Designing an antibody Fv against a LuxR-related transcriptional regulator

The target is a LuxR C-terminal-related transcriptional regulator from Hymenobacteraceae.

Target sequence, possibly a single domain of the protein: MVSGVPLTHREREILLLVAEGLTNQQMADQLFTSRRTVETHRQNLLEKTGARNTPALIKYAMERGLLKP

Starting Fv, with its heavy (H:) and light (L:) chains each numbered sequentially: VH: QVQLVQSGGEVKKPGASVKVSCKASGYIYLLERISWVRQAPGQGLEWMGWISLNGRRTNYEQKFQGRVTMTTDTSTGTAYMELRSLTSDDTAVYYCARLIQVFGLVGDYDDDDVWGQGTTVTVSS VL: DIQLTQSPDSLAVSLGERATINCKSSQSLYHSIVKKNRLAWYQQKPGQPPKLLIYWASTRASGVPDRFSGSGSGTDFTLTISSLQAEDVAVYYCQQFDTLSYTFGGGTKVDIK

Here is the predicted structure of the unmutated complex.
Amino acid sequence: MVSGVPLTHREREILLLVAEGLTNQQMADQLFTSRRTVETHRQNLLEKTGARNTPALIKYAMERGLLKP
Amino acid sequence: QVQLVQSGGEVKKPGASVKVSCKASGYIYLLERISWVRQAPGQGLEWMGWISLNGRRTNYEQKFQGRVTMTTDTSTGTAYMELRSLTSDDTAVYYCARLIQVFGLVGDYDDDDVWGQGTTVTVSS
Amino acid sequence: DIQLTQSPDSLAVSLGERATINCKSSQSLYHSIVKKNRLAWYQQKPGQPPKLLIYWASTRASGVPDRFSGSGSGTDFTLTISSLQAEDVAVYYCQQFDTLSYTFGGGTKVDIK
């Protein structure tokens, strides 16, 4: 995991949809992609941020200025 | 600066449908949501639902499920709200709006609300 | 479904005096991750669309004068206009916002005296 590495456009989209509480299938539908691709992006987000779970990811994103309440 | 410009007022008979358009001008992110809110004469604001601007997600208030359909034309940045089986109780000003959200992406989301000018729909026999 | 009850339905306040508007939610609006309450206040003047005043219960929107303040938490919220001015004559709405839906309160009409 590399702290401070910028998120890709797709990773930013996944971050928002994760924060909104969508399932992986709902995110796949929203983004015109597969559930497996969403799962990969979600795992990459966790690795890039060092977050252990979704609440930690959301908190990290708010603290780093990636996501605003 | 984002602006929402709505179609003109309409007069309808009971049992008809109305379709109101809402064109976004300026920068707007396709995952953002456009809400529809109506206000009957002398009454309060009533949220009807939202649609994401890419057209892929909707959420309708329970009262309107089955009577409302929201769609978009992503090529023009236009949202539509169609309300069917009109009665006189549906006489109202209909607004489209980008309302505040719990979360937004920094750089893409502005926490200012944006409202269309309103579309008056009158249902009379 | 979350229901919002505003009180009073209307009030008349002399220029320069304090106006107090209450909003009660049927469920807590506290967001455990953001650690703020999912409540907003809007002002609507005749013939105009609503305009956001306060969000997250107490944060003023851009350009909103200091005389407007919001307070409260959980289920009970208050909008205060500390010194009413002529341009503050309007209907005020509370609103809950979440990831799925919105609810508006019934409105409170504020008039001068």

Every structure and binding outcome described here is computed rather than measured.

Round 1 introduces H:R33I/H:R56N, and the pair is predicted to bind more weakly than the starting design. Beforehand, H:R33 in CDR-H1 forms a salt bridge with target E20, while H:R56 in CDR-H2 hydrogen bonds to the backbone of target D29 and lies against Q30 and F32. The mutant cannot be placed reliably on the target, so its contacts are unknown. Isoleucine cannot form a salt bridge, which may contribute, but the two effects are not separated. The starting design remains the baseline.

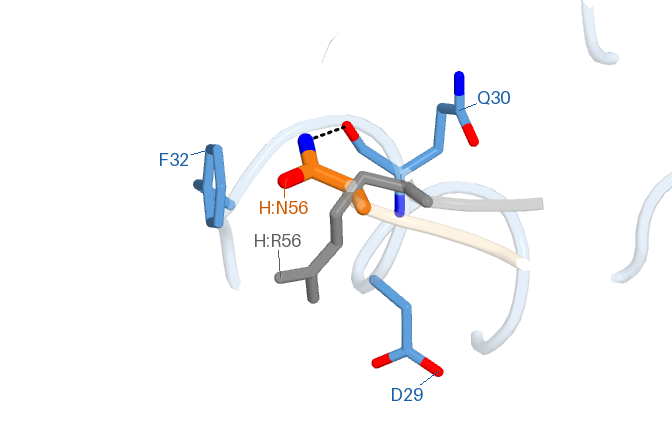
H:R56N beside target D29, Q30 and F32, with the old side chain in gray, the new one in orange and target residues in blue. Throughout, dashed lines are the polar contacts of just the one model drawn; only those that persist from model to model count as bonds in the text.

Round 2 makes H:D111E in CDR-H3, and predicted binding is essentially unchanged. Aspartate and glutamate both only graze target K68, so an extra methylene with the same charge appears to offer little. The baseline keeps aspartate.

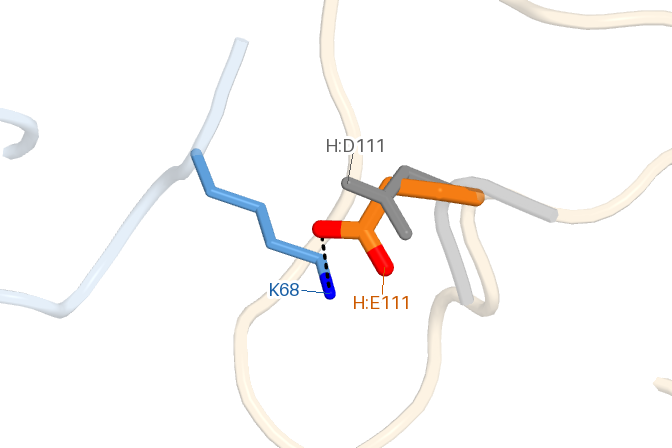
H:D111E near target K68.

In round 3, L:T99V in CDR-L3 gives a predicted gain. Valine has nearly the shape of threonine, with a methyl in place of the hydroxyl, and both rest against target E20. A nonpolar group may sit better along the carbons of that glutamate, although the contacts show no clear cause. Elsewhere, H:F103 loses touch with target M62. The mutation joins the baseline.

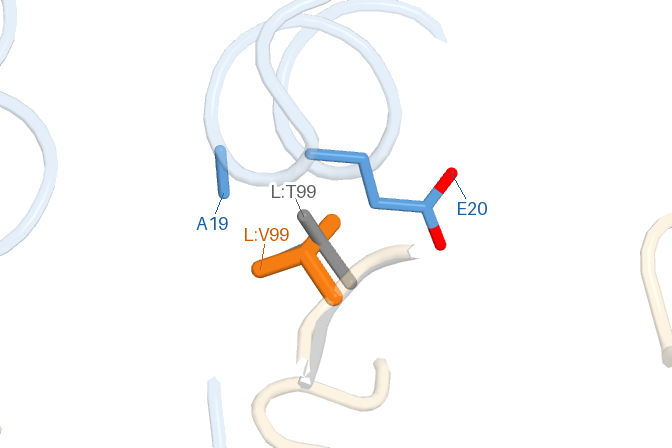
L:T99V with target A19 and E20.

Round 4 tests H:V102I in CDR-H3, which ranks lower. Either side chain merely brushes target K68 and P69, and H:F103 regains its contact with target M62. These contacts do not explain the loss, and valine stays.

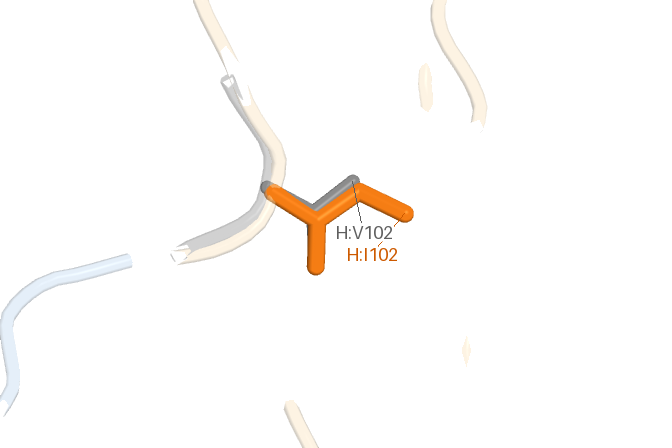
H:V102I, with no target residue near enough to be drawn.

With H:R33P in round 5, predicted affinity falls. The salt bridge to target E20 disappears, and proline makes no consistent contact in its place. New packing of H:L31 against target L17 and of H:F103 against target M62 does not compensate. The missing charge pair is the likeliest cause, and arginine is retained.

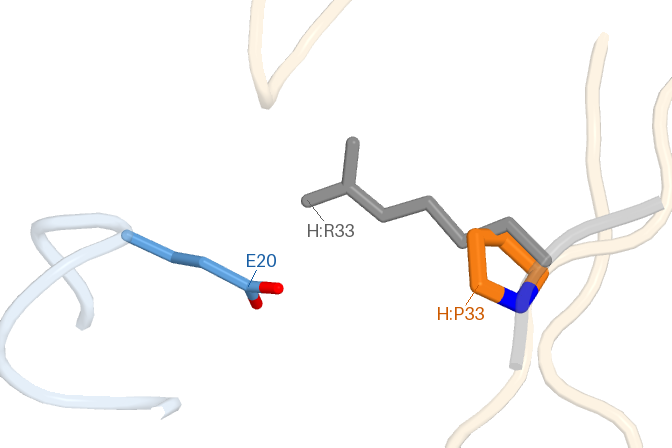
H:R33P opposite target E20.

Round 6 places H:S52R in CDR-H2, and predicted binding is improved. Serine hardly reaches target Q30, whereas arginine lies along it, hydrogen bonds to it and forms a salt bridge with target E20. The neighbors adjust: H:R57 gives up its own bridge to E20, H:N54 loses a hydrogen bond to Q30, and H:L31 trades target Q30 for L16. Position 52 may be better placed than position 57 to present a positive charge to E20. The mutation is carried forward.

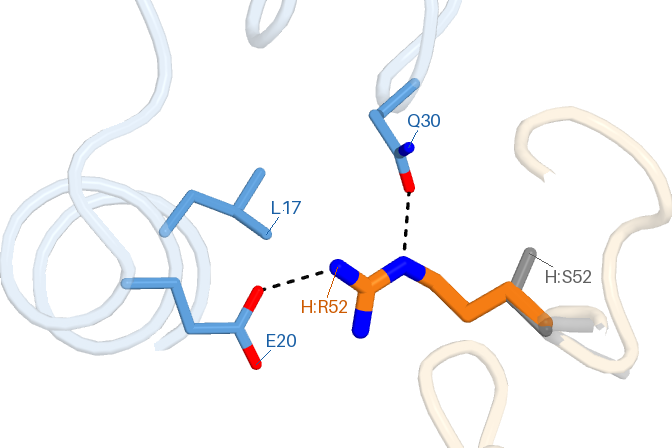
H:S52R among target L17, E20 and Q30.

Round 7 makes H:R57Q in the same loop, and the design is predicted to bind more tightly. In the baseline, this arginine only leans on target L22. Glutamine instead lies against target Q30, and H:N54 recovers its hydrogen bond to that residue as H:R52 stops packing there. Removing a charge that has no partner plausibly eases repulsion in a loop rich in arginine. This design becomes the baseline.

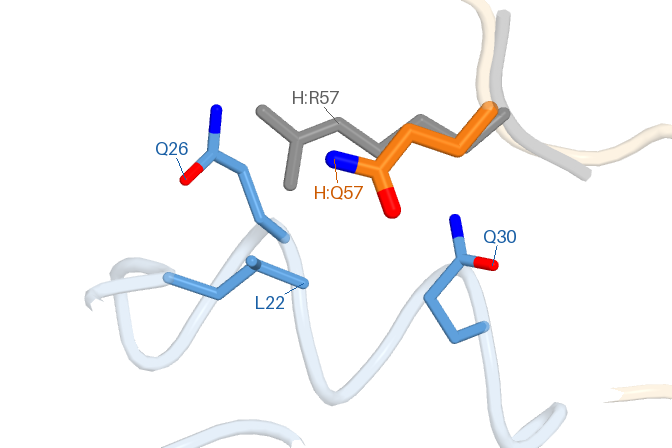
H:R57Q with target L22, Q26 and Q30.

Round 8, H:G104K in CDR-H3, brings a predicted loss. The main-chain hydrogen bond with target K68 survives, but the new side chain presses against K68 and brings two positive charges together. H:Y109 loses its contact with K68, and H:R56 its hydrogen bond to target D29. Crowding where there was no side chain may be responsible, with repulsion adding to the cost. Glycine stays.

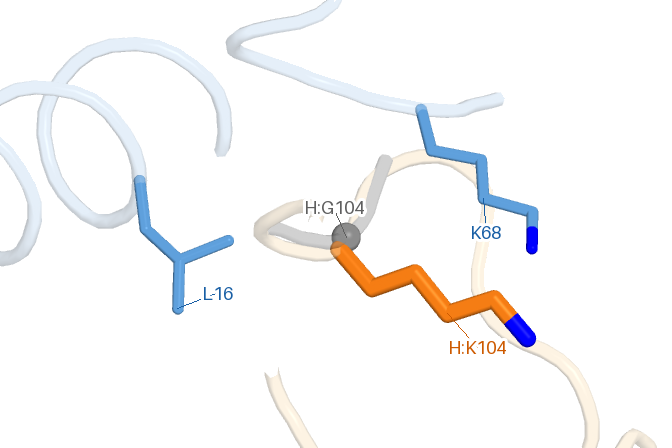
H:G104K beside target L16 and K68.

Round 9 combines L:V34T/L:W56Y, in CDR-L1 and CDR-L2, and predicted affinity falls sharply. Both positions still touch target P69; threonine also reaches target M62, and tyrosine hydrogen bonds to the P69 backbone. However, H:V106 loses its main-chain hydrogen bond with target L66 and its contact with G65. The local additions seem to be outweighed by a disturbed CDR-H3, though neither mutation can be blamed alone. Both are discarded.

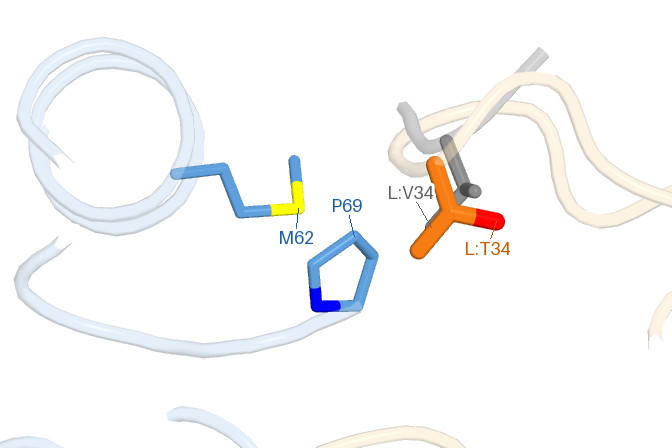
L:V34T with target M62 and P69.

Round 10 pairs H:N54K/H:R56I in CDR-H2, and the design ranks higher. Lysine, like the asparagine before it, hydrogen bonds to target Q30, but through its backbone. Isoleucine keeps position 56's backbone bond to Q30 and contact with target F32, while packing against target D29 replaces the hydrogen bond there and the packing against Q30.

The effects spread. H:L30 now meets target H9 and E13, and H:L31 reaches target L17. Meanwhile, H:R52 loses its hydrogen bond to Q30, and target R12 loses a hydrogen bond with H:V106 and a salt bridge with H:D108. Broader packing may more than repay these polar losses, but each mutation's share is unknown. Both enter the baseline.

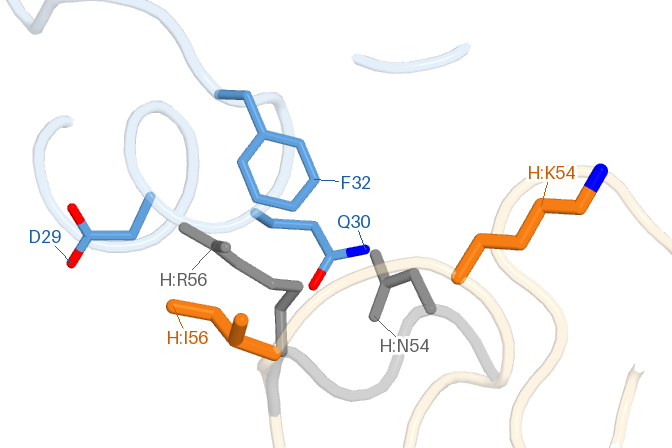
H:N54K/H:R56I alongside target D29, Q30 and F32.

In round 11, H:R33S produces a large predicted loss. Serine is short and uncharged, and it neither bridges to target E20 nor holds any other contact. H:L30 leaves target H9 and E13, and H:I56 loses its backbone bond to target Q30, although both links to target R12 return. Together with the proline result, this suggests that H:R33 is needed even when H:R52 also engages E20. The baseline stands.

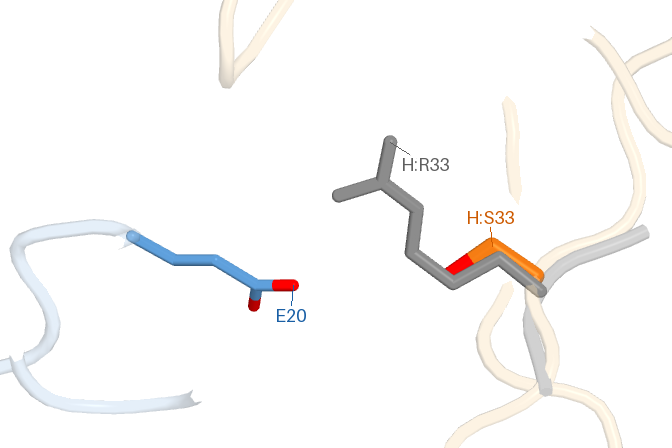
H:R33S opposite target E20.

Round 12 tries H:L31I in CDR-H1, and predicted binding is greatly reduced. Leucine spans target E13, L16, L17 and Q30, while isoleucine reaches only E13 and L16. Again H:L30 loses its packing as the links to target R12 reappear. Isoleucine branches closer to the backbone than leucine, so shape probably matters here as well as hydrophobicity. Leucine is kept.

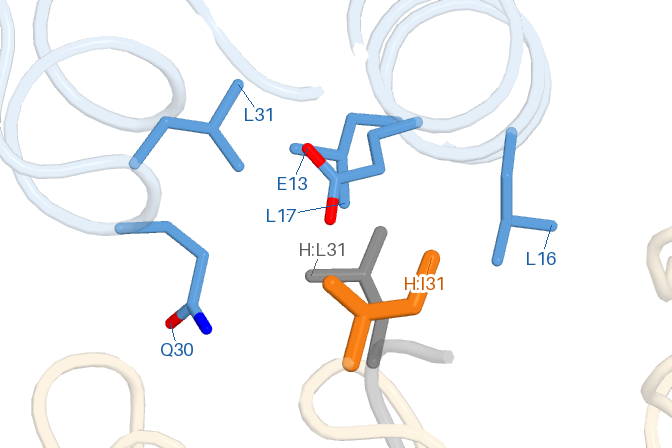
H:L31I among target E13, L16, L17, Q30 and L31.

Round 13 introduces H:L105Y/L:I33L, which ranks far lower. In CDR-H3, H:L105 lies against target R12 and L16, but tyrosine retains only R12. In CDR-L1, leucine preserves the contacts of L:I33 with target P55 and I58. H:I56 also parts from target F32. A poor fit of the larger aromatic ring is a reasonable suspicion, but the paired change cannot establish it. Neither mutation is kept.

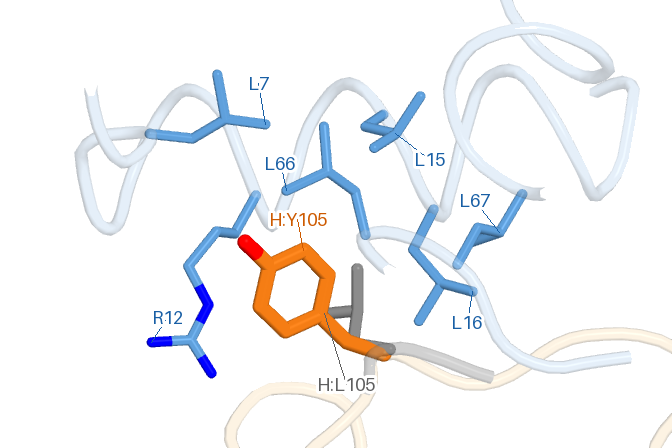
H:L105Y with target L7, R12, L15, L16, L66 and L67.

With H:V102G/H:V106F in round 14, predicted affinity drops steeply. H:V102 is peripheral, whereas H:V106 nestles along target G65 through K68 and shares a main-chain hydrogen bond with L66. The modelled mutant complex is too uncertain to interpret. Phenylalanine could be too bulky, glycine could loosen CDR-H3, or both could contribute. The two valines remain.

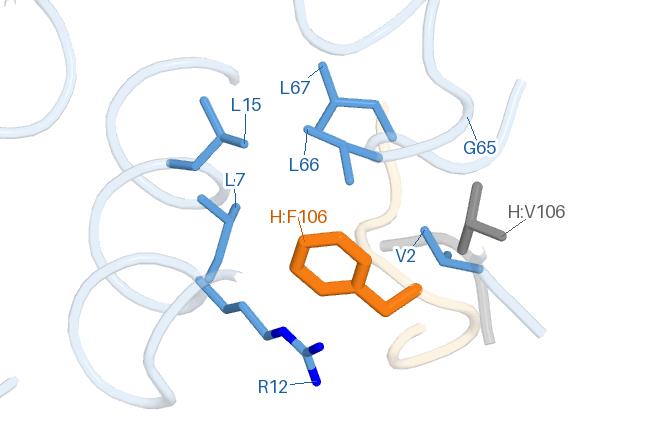
H:V106F with nearby target residues, including R12, L15, G65, L66 and L67.

Round 15 tests H:G104E, and the design is predicted to bind much more weakly. No dependable arrangement of the complex emerges, so the fate of the main-chain bond to target K68 is unknown. Glutamate might seem a natural partner for that lysine, yet side chains of both charges now rank below glycine. Limited space, or a backbone conformation suited to glycine, would explain both results. The baseline is retained.

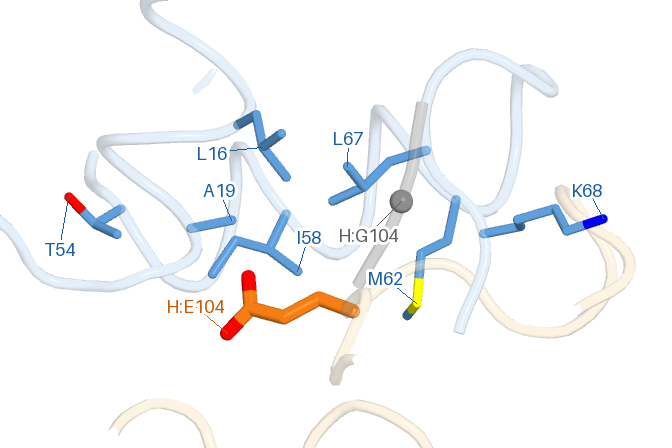
H:G104E laid onto the earlier design's pose, with target residues including L16, A19, L67 and K68.

Round 16 makes L:I33V, and predicted binding stays about the same. The shorter valine keeps contact with target I58 but no longer reaches P55, suggesting that the P55 contact contributes little. The baseline keeps isoleucine.

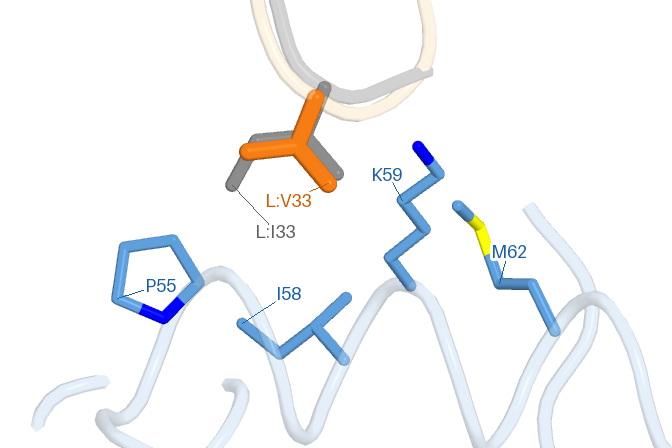
L:I33V near target P55, I58, K59 and M62.

The best design is the one from round 10, carrying H:S52R/H:N54K/H:R56I/H:R57Q/L:T99V. It ranks far higher than the starting design, and its interface is predicted with confidence.

Final sequence: VH: QVQLVQSGGEVKKPGASVKVSCKASGYIYLLERISWVRQAPGQGLEWMGWIRLKGIQTNYEQKFQGRVTMTTDTSTGTAYMELRSLTSDDTAVYYCARLIQVFGLVGDYDDDDVWGQGTTVTVSS VL: DIQLTQSPDSLAVSLGERATINCKSSQSLYHSIVKKNRLAWYQQKPGQPPKLLIYWASTRASGVPDRFSGSGSGTDFTLTISSLQAEDVAVYYCQQFDVLSYTFGGGTKVDIK

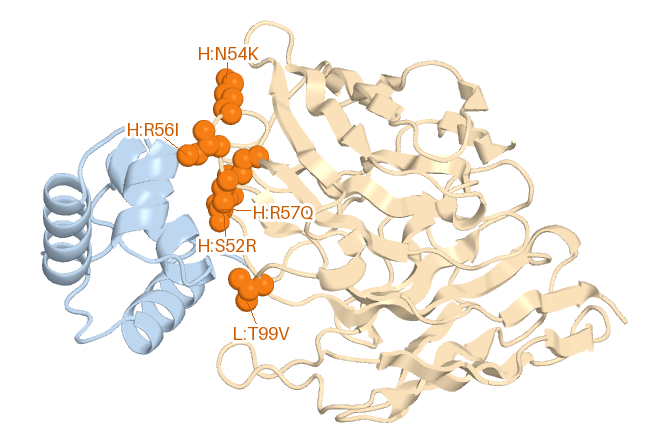
The whole final complex, with the target in pale blue, the binder in pale orange and side chains that differ from the start as orange spheres.

Against this target, the predictions favor arginines at H:33 and H:52 paired with target E20, and a nonpolar valine at L:99 beside the same glutamate. They favor leucine at H:31 to cover target E13, L16, L17 and Q30, with H:L30 packing nearby. Around target D29, Q30 and F32, the preferred CDR-H2 has neutral glutamine at H:57 and the combination of H:K54 and H:I56, tested only together, with all three bonding to Q30 through their backbones.

Along the target's C-terminal loop, the predictions favor keeping H:G104 and H:V106 with their main-chain hydrogen bonds, next to the hydrophobic H:F103 and H:L105, and keeping L:V34 and L:W56 against target P69. Conservative changes at H:111 and L:33 are tolerated without benefit. The changes to avoid are removing H:R33, putting a charged side chain at H:104, and substituting isoleucine at H:31 or H:102. Aromatic residues at H:105 or H:106 and more polar ones at L:34 and L:56 also look unfavorable, although that evidence comes only from paired mutations.